The starting design is a 74-residue minibinder that lies against its target, a DUF424 domain-containing protein from the Asgard group, mainly through two helices.

Target sequence: MTVFFMKVIELNNERLVAACDKEVMEMELDSHGVKIKVSPKFYGEELVTQQELLDAVKYCTSANVIGINIIKLLVKYRMIHEDAILWLKNPNKKSEKIGHAILIS

Starting binder: MDKFEDKEEAKQFAKQMIFLLKYQIKKSKNKKEVKKLVETLLEEIVILFGEEIIDEEIIEEFGEIVEEVEKIEN

In silico complex, binder last:
């Protein structure tokens, strides 16, 4: 069963979802000179199911997602546009890229 | 409000969000959507991370983003 790290951040009338693949948690990535860390403080330390993630993203104000499977899932359900995904090199698997995207619902 | 306790980590994440925003501006074909995205995310950065992480570097990054968005609208 595929699971994701996820955190819901509520700010006044806004609901922000931060989520990532399990396997990218705590990775340090280079994004064109900017060091990116997939931080559990932002993306959460609790695991959620695919359905819980889709429900949270469906009703969010915005979402910030990073990973491989999470990106494929959200593209499949047309929640993010492929053209808006920032693709980063995967330091552990040169044949695969990690996607980072922000969406507004 | 949910705030980061580590100000350096918060600033690093804000820079990550800013970089992603700059990328999405370059890839966008819809100026209205880009403007909405930029306004929402810049506001979220301030709300999420607090004014304490907003230094001269972050202000300069915000200014660059605003300039790029205005070019799209023209």
């Amino acid at each position: 069963m595929t699971v994701f790290f996820m955190k819901v951040i509520e700010l006044n009338n806004e609901r922000l979802v931060a989520a990532c693949d399990k396997e990218v948690m705590e990775m340090e990535l280079d994004s064109h000179g900017v060091k990116i860390k997939v931080s559990p403080k932002f993306y959460g330390e609790e695991l959620v199911t695919q359905q819980e993630l889709l429900d949270a993203v469906k009703y969010c104000t915005s979402a910030n997602v990073i990973g491989i499977n999470i990106i494929k899932l959200l593209v499949k359900y047309r929640m993010i546009h492929e053209d808006a995904i920032l693709w980063l090199k995967n330091p552990n698997k040169k044949s695969e890229k990690i996607g980072h995207a922000i969406l507004i619902s | 409000m949910d705030k980061f306790e580590d100000k350096e980590e918060a600033k690093q994440f804000a820079k990550q969000m800013i970089f992603l925003l700059k990328y999405q501006i370059k890839k966008s074909k819809n100026k209205k959507e880009v403007k909405k995205l930029v306004e929402t995310l810049l506001e979220e950065i301030v709300i999420l991370f607090g004014e304490e992480i907003i230094d001269e570097e972050i202000i300069e990054e915000f200014g660059e983003i605003v300039e790029e968005v205005e070019k799209i609208e023209n």

On the binder's first helix, Glu9 forms a salt bridge with target Lys41, Phe13 rests on Phe42 and Tyr43, and Leu20 fills a patch made by Leu86, His100, Ala101 and Ile102. The second helix presents Leu37, Thr40 and Leu41 to target Ile102 and Ile104, and Ile47 and Leu48 to the surface around Leu11. Binder Glu43 and Glu44 both lie near target Glu14.

All structures and outcomes here are computed predictions, with no affinity measurements behind them.

## Round 1

Leu20Arg with Glu44Tyr scores below the starting design, which remains the current lead. The model cannot place this variant reliably. Leu20 sits against the largely nonpolar patch at target Leu86 and Ile102, where a charge may be costly to bury. Tyrosine at 44 may also disturb the hydrogen bond to target Ser62, so either substitution could be responsible.

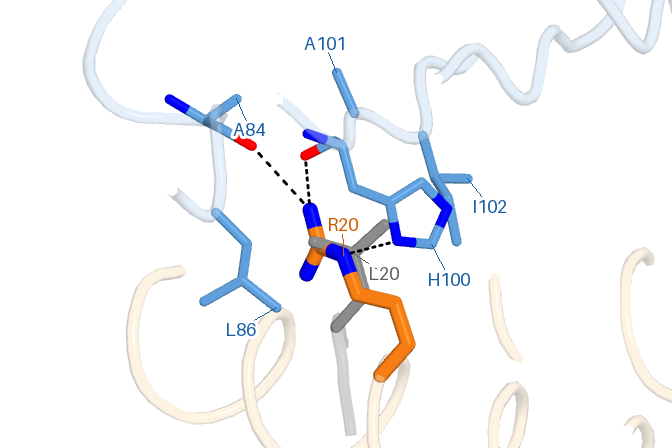
Leu20Arg near target Leu86, His100 and Ile102, with the old side chain gray, the new one orange and target residues blue. Throughout, dashed lines are the polar contacts of just the one model drawn; the discussion ignores those that don't recur across predictions.

## Round 2

With Glu9Lys and Leu37Lys, the modelled interaction gets weaker. No dependable binding position emerges, so only the old contacts offer clues. Glu9 hydrogen-bonds to target Ser39 and pairs with Lys41, which a lysine would probably repel. Leu37 provides nonpolar contact with target Ile104, a role less suited to a charged side chain.

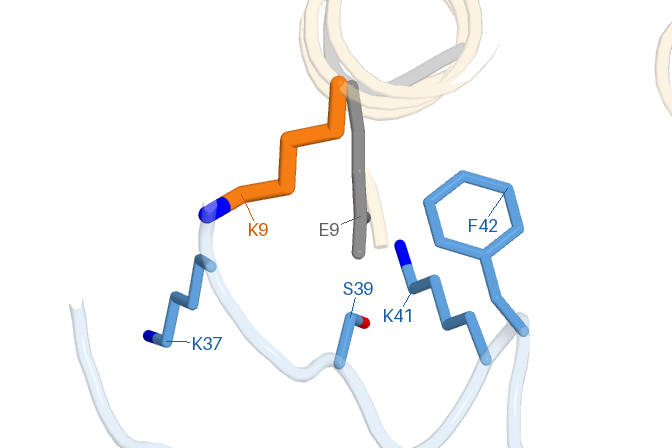
Glu9Lys beside target Lys37, Ser39, Lys41 and Phe42.

## Round 3

Glu9Lys paired with Glu43Gly is less likely to bind, by the model, and its placement is uncertain. Glycine removes an acid from beside target Glu14, but it also tends to destabilize helices. Any electrostatic relief may be outweighed by that cost or by the charge reversal facing target Lys41.

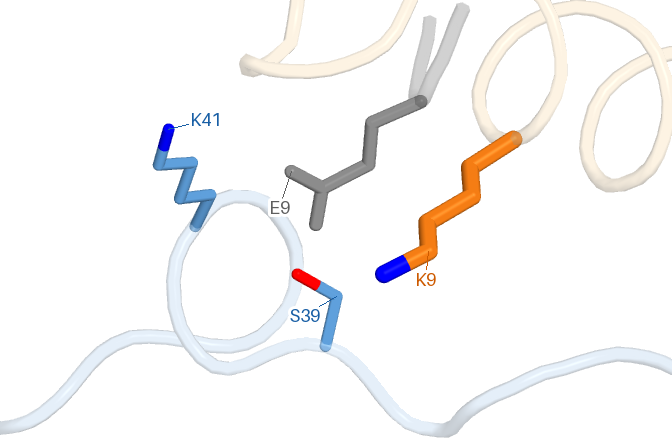
Glu9Lys with target Ser39 and Lys41.

## Round 4

Gln16Ile and Tyr23Ile together score below the lead, with no trustworthy complex to inspect. Gln16 lies against target Ile36 and His100, while Tyr23 touches Leu86 and hydrogen-bonds to the Ile85 backbone. Isoleucine's short, branched side chain cannot make that bond and may fit either site poorly.

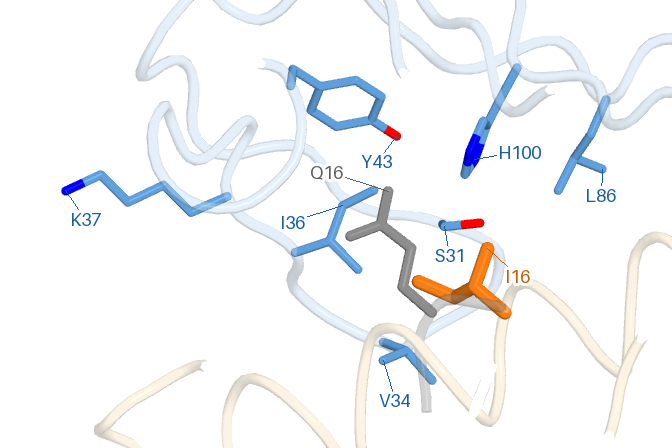
Gln16Ile among target Val34, Ile36, Lys37 and His100.

## Round 5

Leu20Tyr with Glu43Asp leaves the predicted binding about unchanged, and the lead stays. Tyr20 keeps leucine's contacts and adds hydrogen bonds to the backbone of target Ala84 and Ile102. However, binder Tyr23 loses its bond to Ile85 and Gln24 loses its bond to Ile102, so gains and losses may cancel. The shorter Asp43 makes no consistent contact with the target.

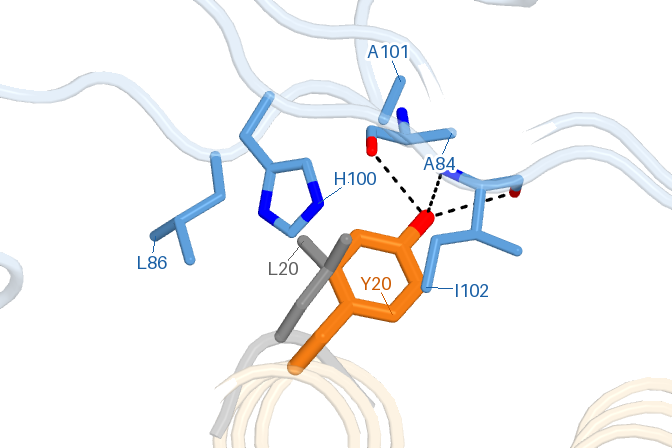
Leu20Tyr against target Ala84, Leu86, His100, Ala101 and Ile102.

## Round 6

The modelled interaction weakens with Asp6Ala and Leu20Met, and the binder has no well-defined position. Asp6 only grazes target Lys41, though its charge may help at a distance. Methionine is nonpolar like leucine but more flexible, and size alone is an unlikely problem given the Tyr20 result. The contacts do not explain this loss.

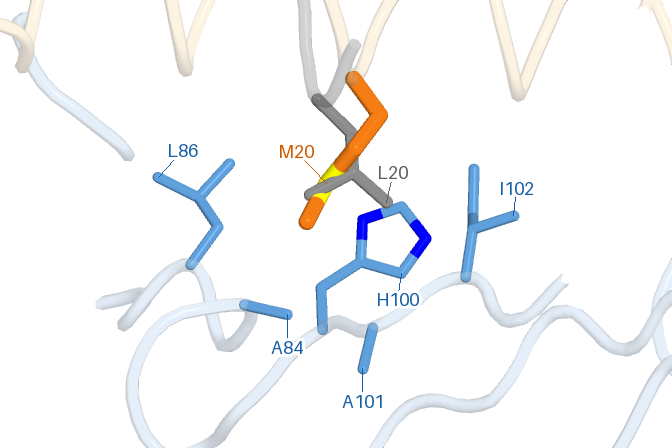
Leu20Met near target Leu86, His100, Ala101 and Ile102.

## Round 7

Glu9Lys with Ile47Val also scores below the lead and yields no reliable arrangement. Valine shortens the side chain that meets target Leu11. Glu9Lys has now fared poorly with three different partners, which suggests that a positive charge opposite target Lys41 is unfavorable, although it has not been tested alone.

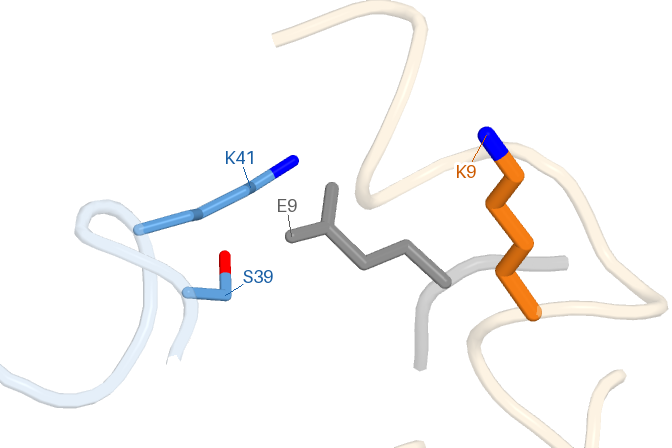
Glu9Lys facing target Ser39 and Lys41.

## Round 8

Leu41Tyr on its own makes the design less likely to bind, by the model. Leu41 rests against target Ile102, and with tyrosine there the complex cannot be modelled with confidence. The larger, hydroxyl-bearing ring may crowd the interface or disturb packing between the binder's helices.

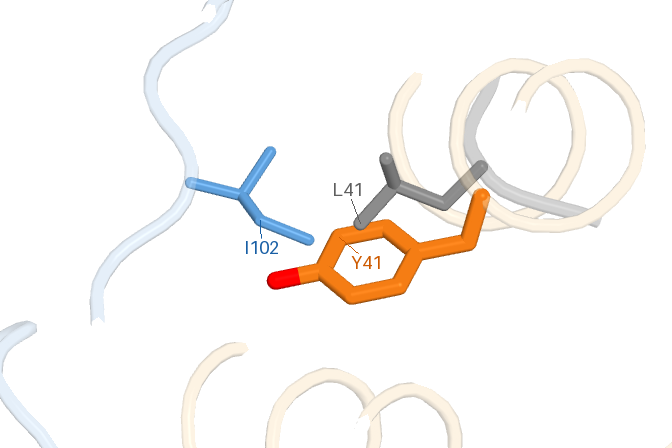
Leu41Tyr next to target Ile102.

## Round 9

Gln24His scores far above the starting design and becomes the current lead. Gln24 hydrogen-bonds to the backbone of target Ala84 and Ile102. Histidine instead packs against Leu86, His100, Ala101 and Ile102, and hydrogen-bonds to His100. A compact ring with polar nitrogens seems well matched to this mixed surface.

The neighboring contacts adjust as well. Binder Leu20 gives up Leu86 and Ala101, Gln16 gains a hydrogen bond to the target Lys37 backbone, and Met17 reaches target Phe42. As the only substitution, Gln24His accounts for the gain.

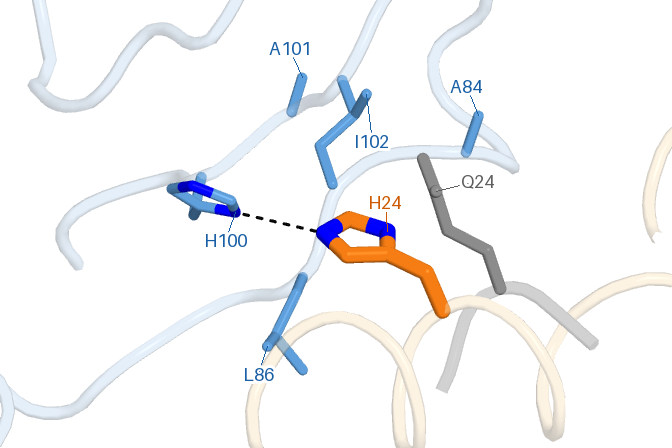
Gln24His at target Ala84, Leu86, His100, Ala101 and Ile102.

## Round 10

Adding Phe4Glu and Ile47Tyr makes the modelled interaction much weaker. Phe4 lies against target Lys41, whereas Glu4 finds no lasting contact despite its opposite charge. Tyr47 still touches target Leu11, but the binder shifts and Glu9 loses its salt bridge to Lys41. The missing ring at 4, the added bulk at 47, or both may drive that movement.

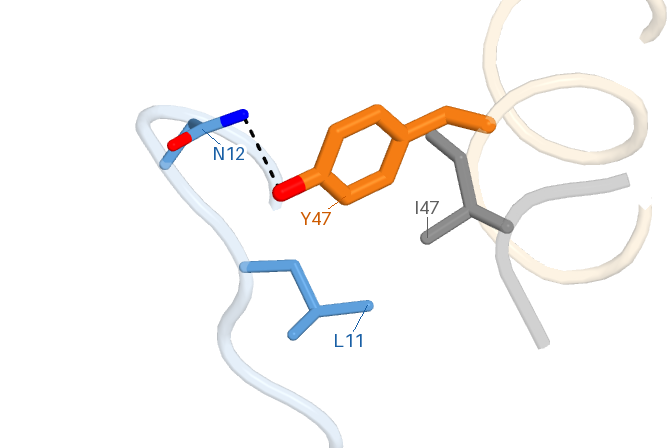
Ile47Tyr beside target Leu11 and Asn12.

## Round 11

Gln16Asn with Tyr23Met falls far below the lead. The shorter Asn16 keeps contact with target Ile36 but hydrogen-bonds to the backbone of Lys35 instead of Lys37. Met23 still packs against target His32 and Leu86, without tyrosine's hydrogen bond to His32. Binder Glu9 switches from Lys41 to Lys37, and His24 loses Ile102, suggesting that the first helix sits less well.

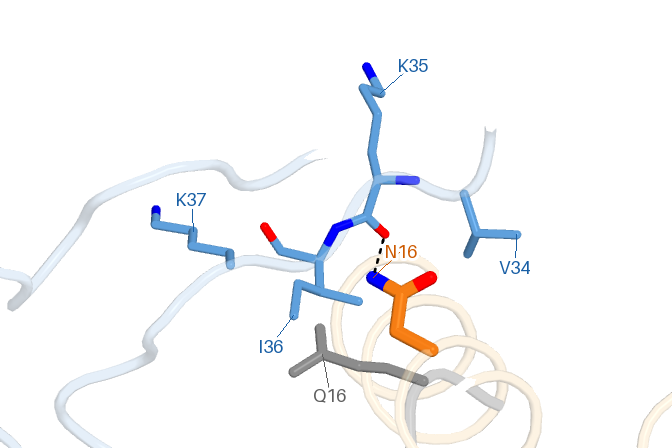
Gln16Asn along target Val34, Lys35, Ile36 and Lys37.

## Round 12

By the model, Glu44Arg with Leu48Arg is far less likely to bind, and no credible complex results. In the lead, Glu44 packs against target Leu11 and Leu16 and hydrogen-bonds to Ser62, while Leu48 covers Ile9 and Leu11. Two bulky, charged groups probably suit this nonpolar surface poorly, even with target Glu14 nearby.

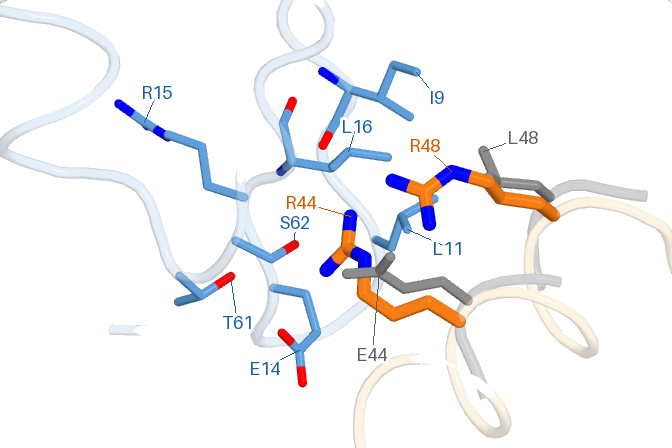
Leu48Arg and Glu44Arg laid onto the earlier design's pose, near target Ile9, Leu11, Glu14, Leu16 and Ser62.

## Round 13

Met17Leu and His24Gln give a much weaker modelled interaction. Leu17 loses methionine's contact with target Phe42 and only brushes Asn64. Gln24 bonds to the target Ile102 backbone but lacks histidine's packing and its bond to His100. Given round 9, the reversal at 24 probably explains much of the drop, though Met17Leu may contribute.

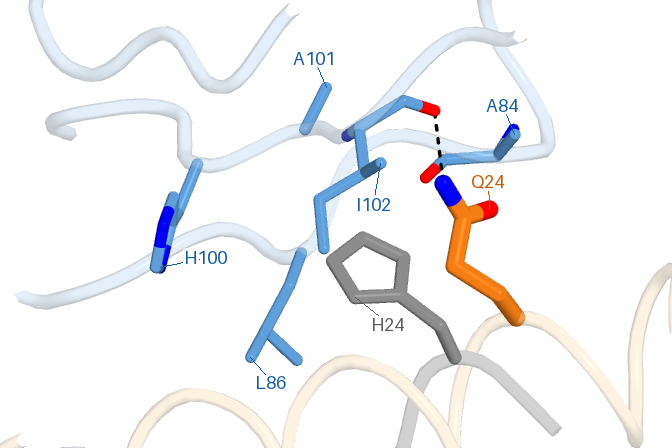
His24Gln near target Ala84, Leu86, His100 and Ile102.

## Round 14

Tyr23Glu with Glu43Lys scores above the current lead, and both substitutions carry forward. Lys43 turns a like-charge encounter with target Glu14 into a salt bridge. Glu23 retains contact with target Leu86 but gives up His32, and binder Leu41 loses touch with Ile102. The new charge pair is the more obvious explanation, but the two effects are not separated.

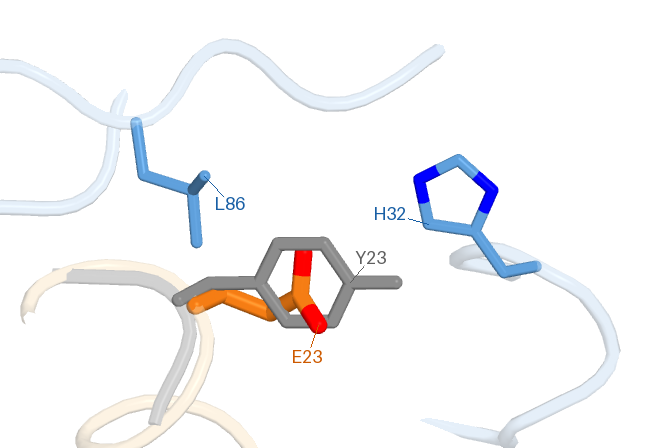
Tyr23Glu beside target His32 and Leu86.

## Round 15

Met1Gln and Gln16Glu weaken the modelled interaction, so the lead stays. Neither residue at position 1 contacts the target consistently. Glu16 keeps the Ile36 contact and the Lys37 backbone bond, but no longer packs against Lys37 and forms no salt bridge with it. Binder Asp2, Phe4 and Glu9 also lose contacts, so either substitution may be loosening this end of the interface.

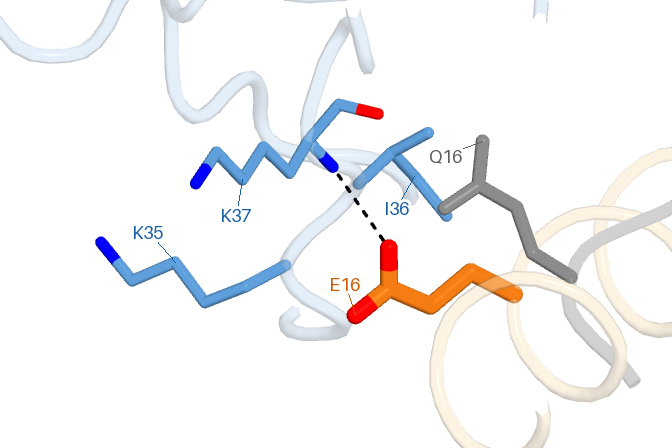
Gln16Glu near target Lys35, Ile36 and Lys37.

## Round 16

With Phe4Trp and Leu20Tyr, the design is more likely to bind, by the model, and takes the lead. Trp4 retains contact with target Lys41 but not Ser39 or Phe42. Tyr20 keeps leucine's packing on target Ile36 and His100 and adds a hydrogen bond to Tyr43, while binder Lys27 gains contact with Ala84 and Ile85.

In round 5, Tyr20 reached for backbone groups that Gln24 also used. With His24 present it finds a different partner, which may explain the different result, though Trp4 could share the credit.

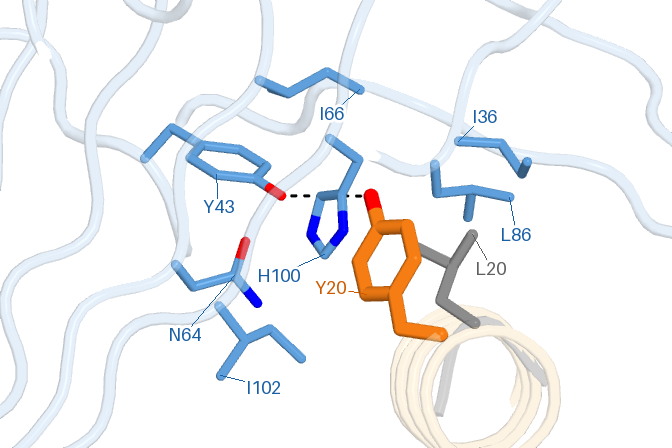
Leu20Tyr among target Ile36, Tyr43, His100 and Ile102.

## The overall best design

The round 16 design scores far above the start and has a confidently predicted interface. It carries Phe4Trp, Leu20Tyr, Tyr23Glu, Gln24His and Glu43Lys.

Final binder: MDKWEDKEEAKQFAKQMIFYLKEHIKKSKNKKEVKKLVETLLKEIVILFGEEIIDEEIIEEFGEIVEEVEKIEN

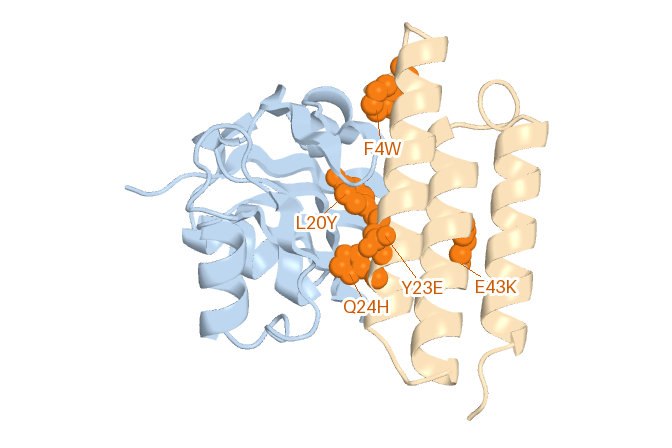
The final complex, with the target pale blue, the binder pale orange and side chains that differ from the start as orange spheres.

## What the predictions favor

The clearest preference is for histidine at binder position 24, packing into the target's Leu86, His100 and Ile102 patch and bonding to His100. Around it, the predictions favor Tyr20 reaching target Tyr43, Gln16 along the strand at Ile36 and Lys37, and nonpolar Phe13 and Met17 over Phe42. Position 23 need not be aromatic, since glutamate is accommodated.

Near target Lys41, the favored arrangement is an acid at binder position 9 and an aromatic ring at 4. On the second helix, it is lysine at 43 opposite target Glu14, Glu44 bonded to Ser62, and aliphatic side chains at 37, 41, 47 and 48 over the target's isoleucines and leucines.

The predictions argue against tyrosine at 41 and, on evidence from paired substitutions, against lysine at 9, replacing Gln16, and positive charges at 20, 37, 44 or 48, where the binder meets nonpolar surface.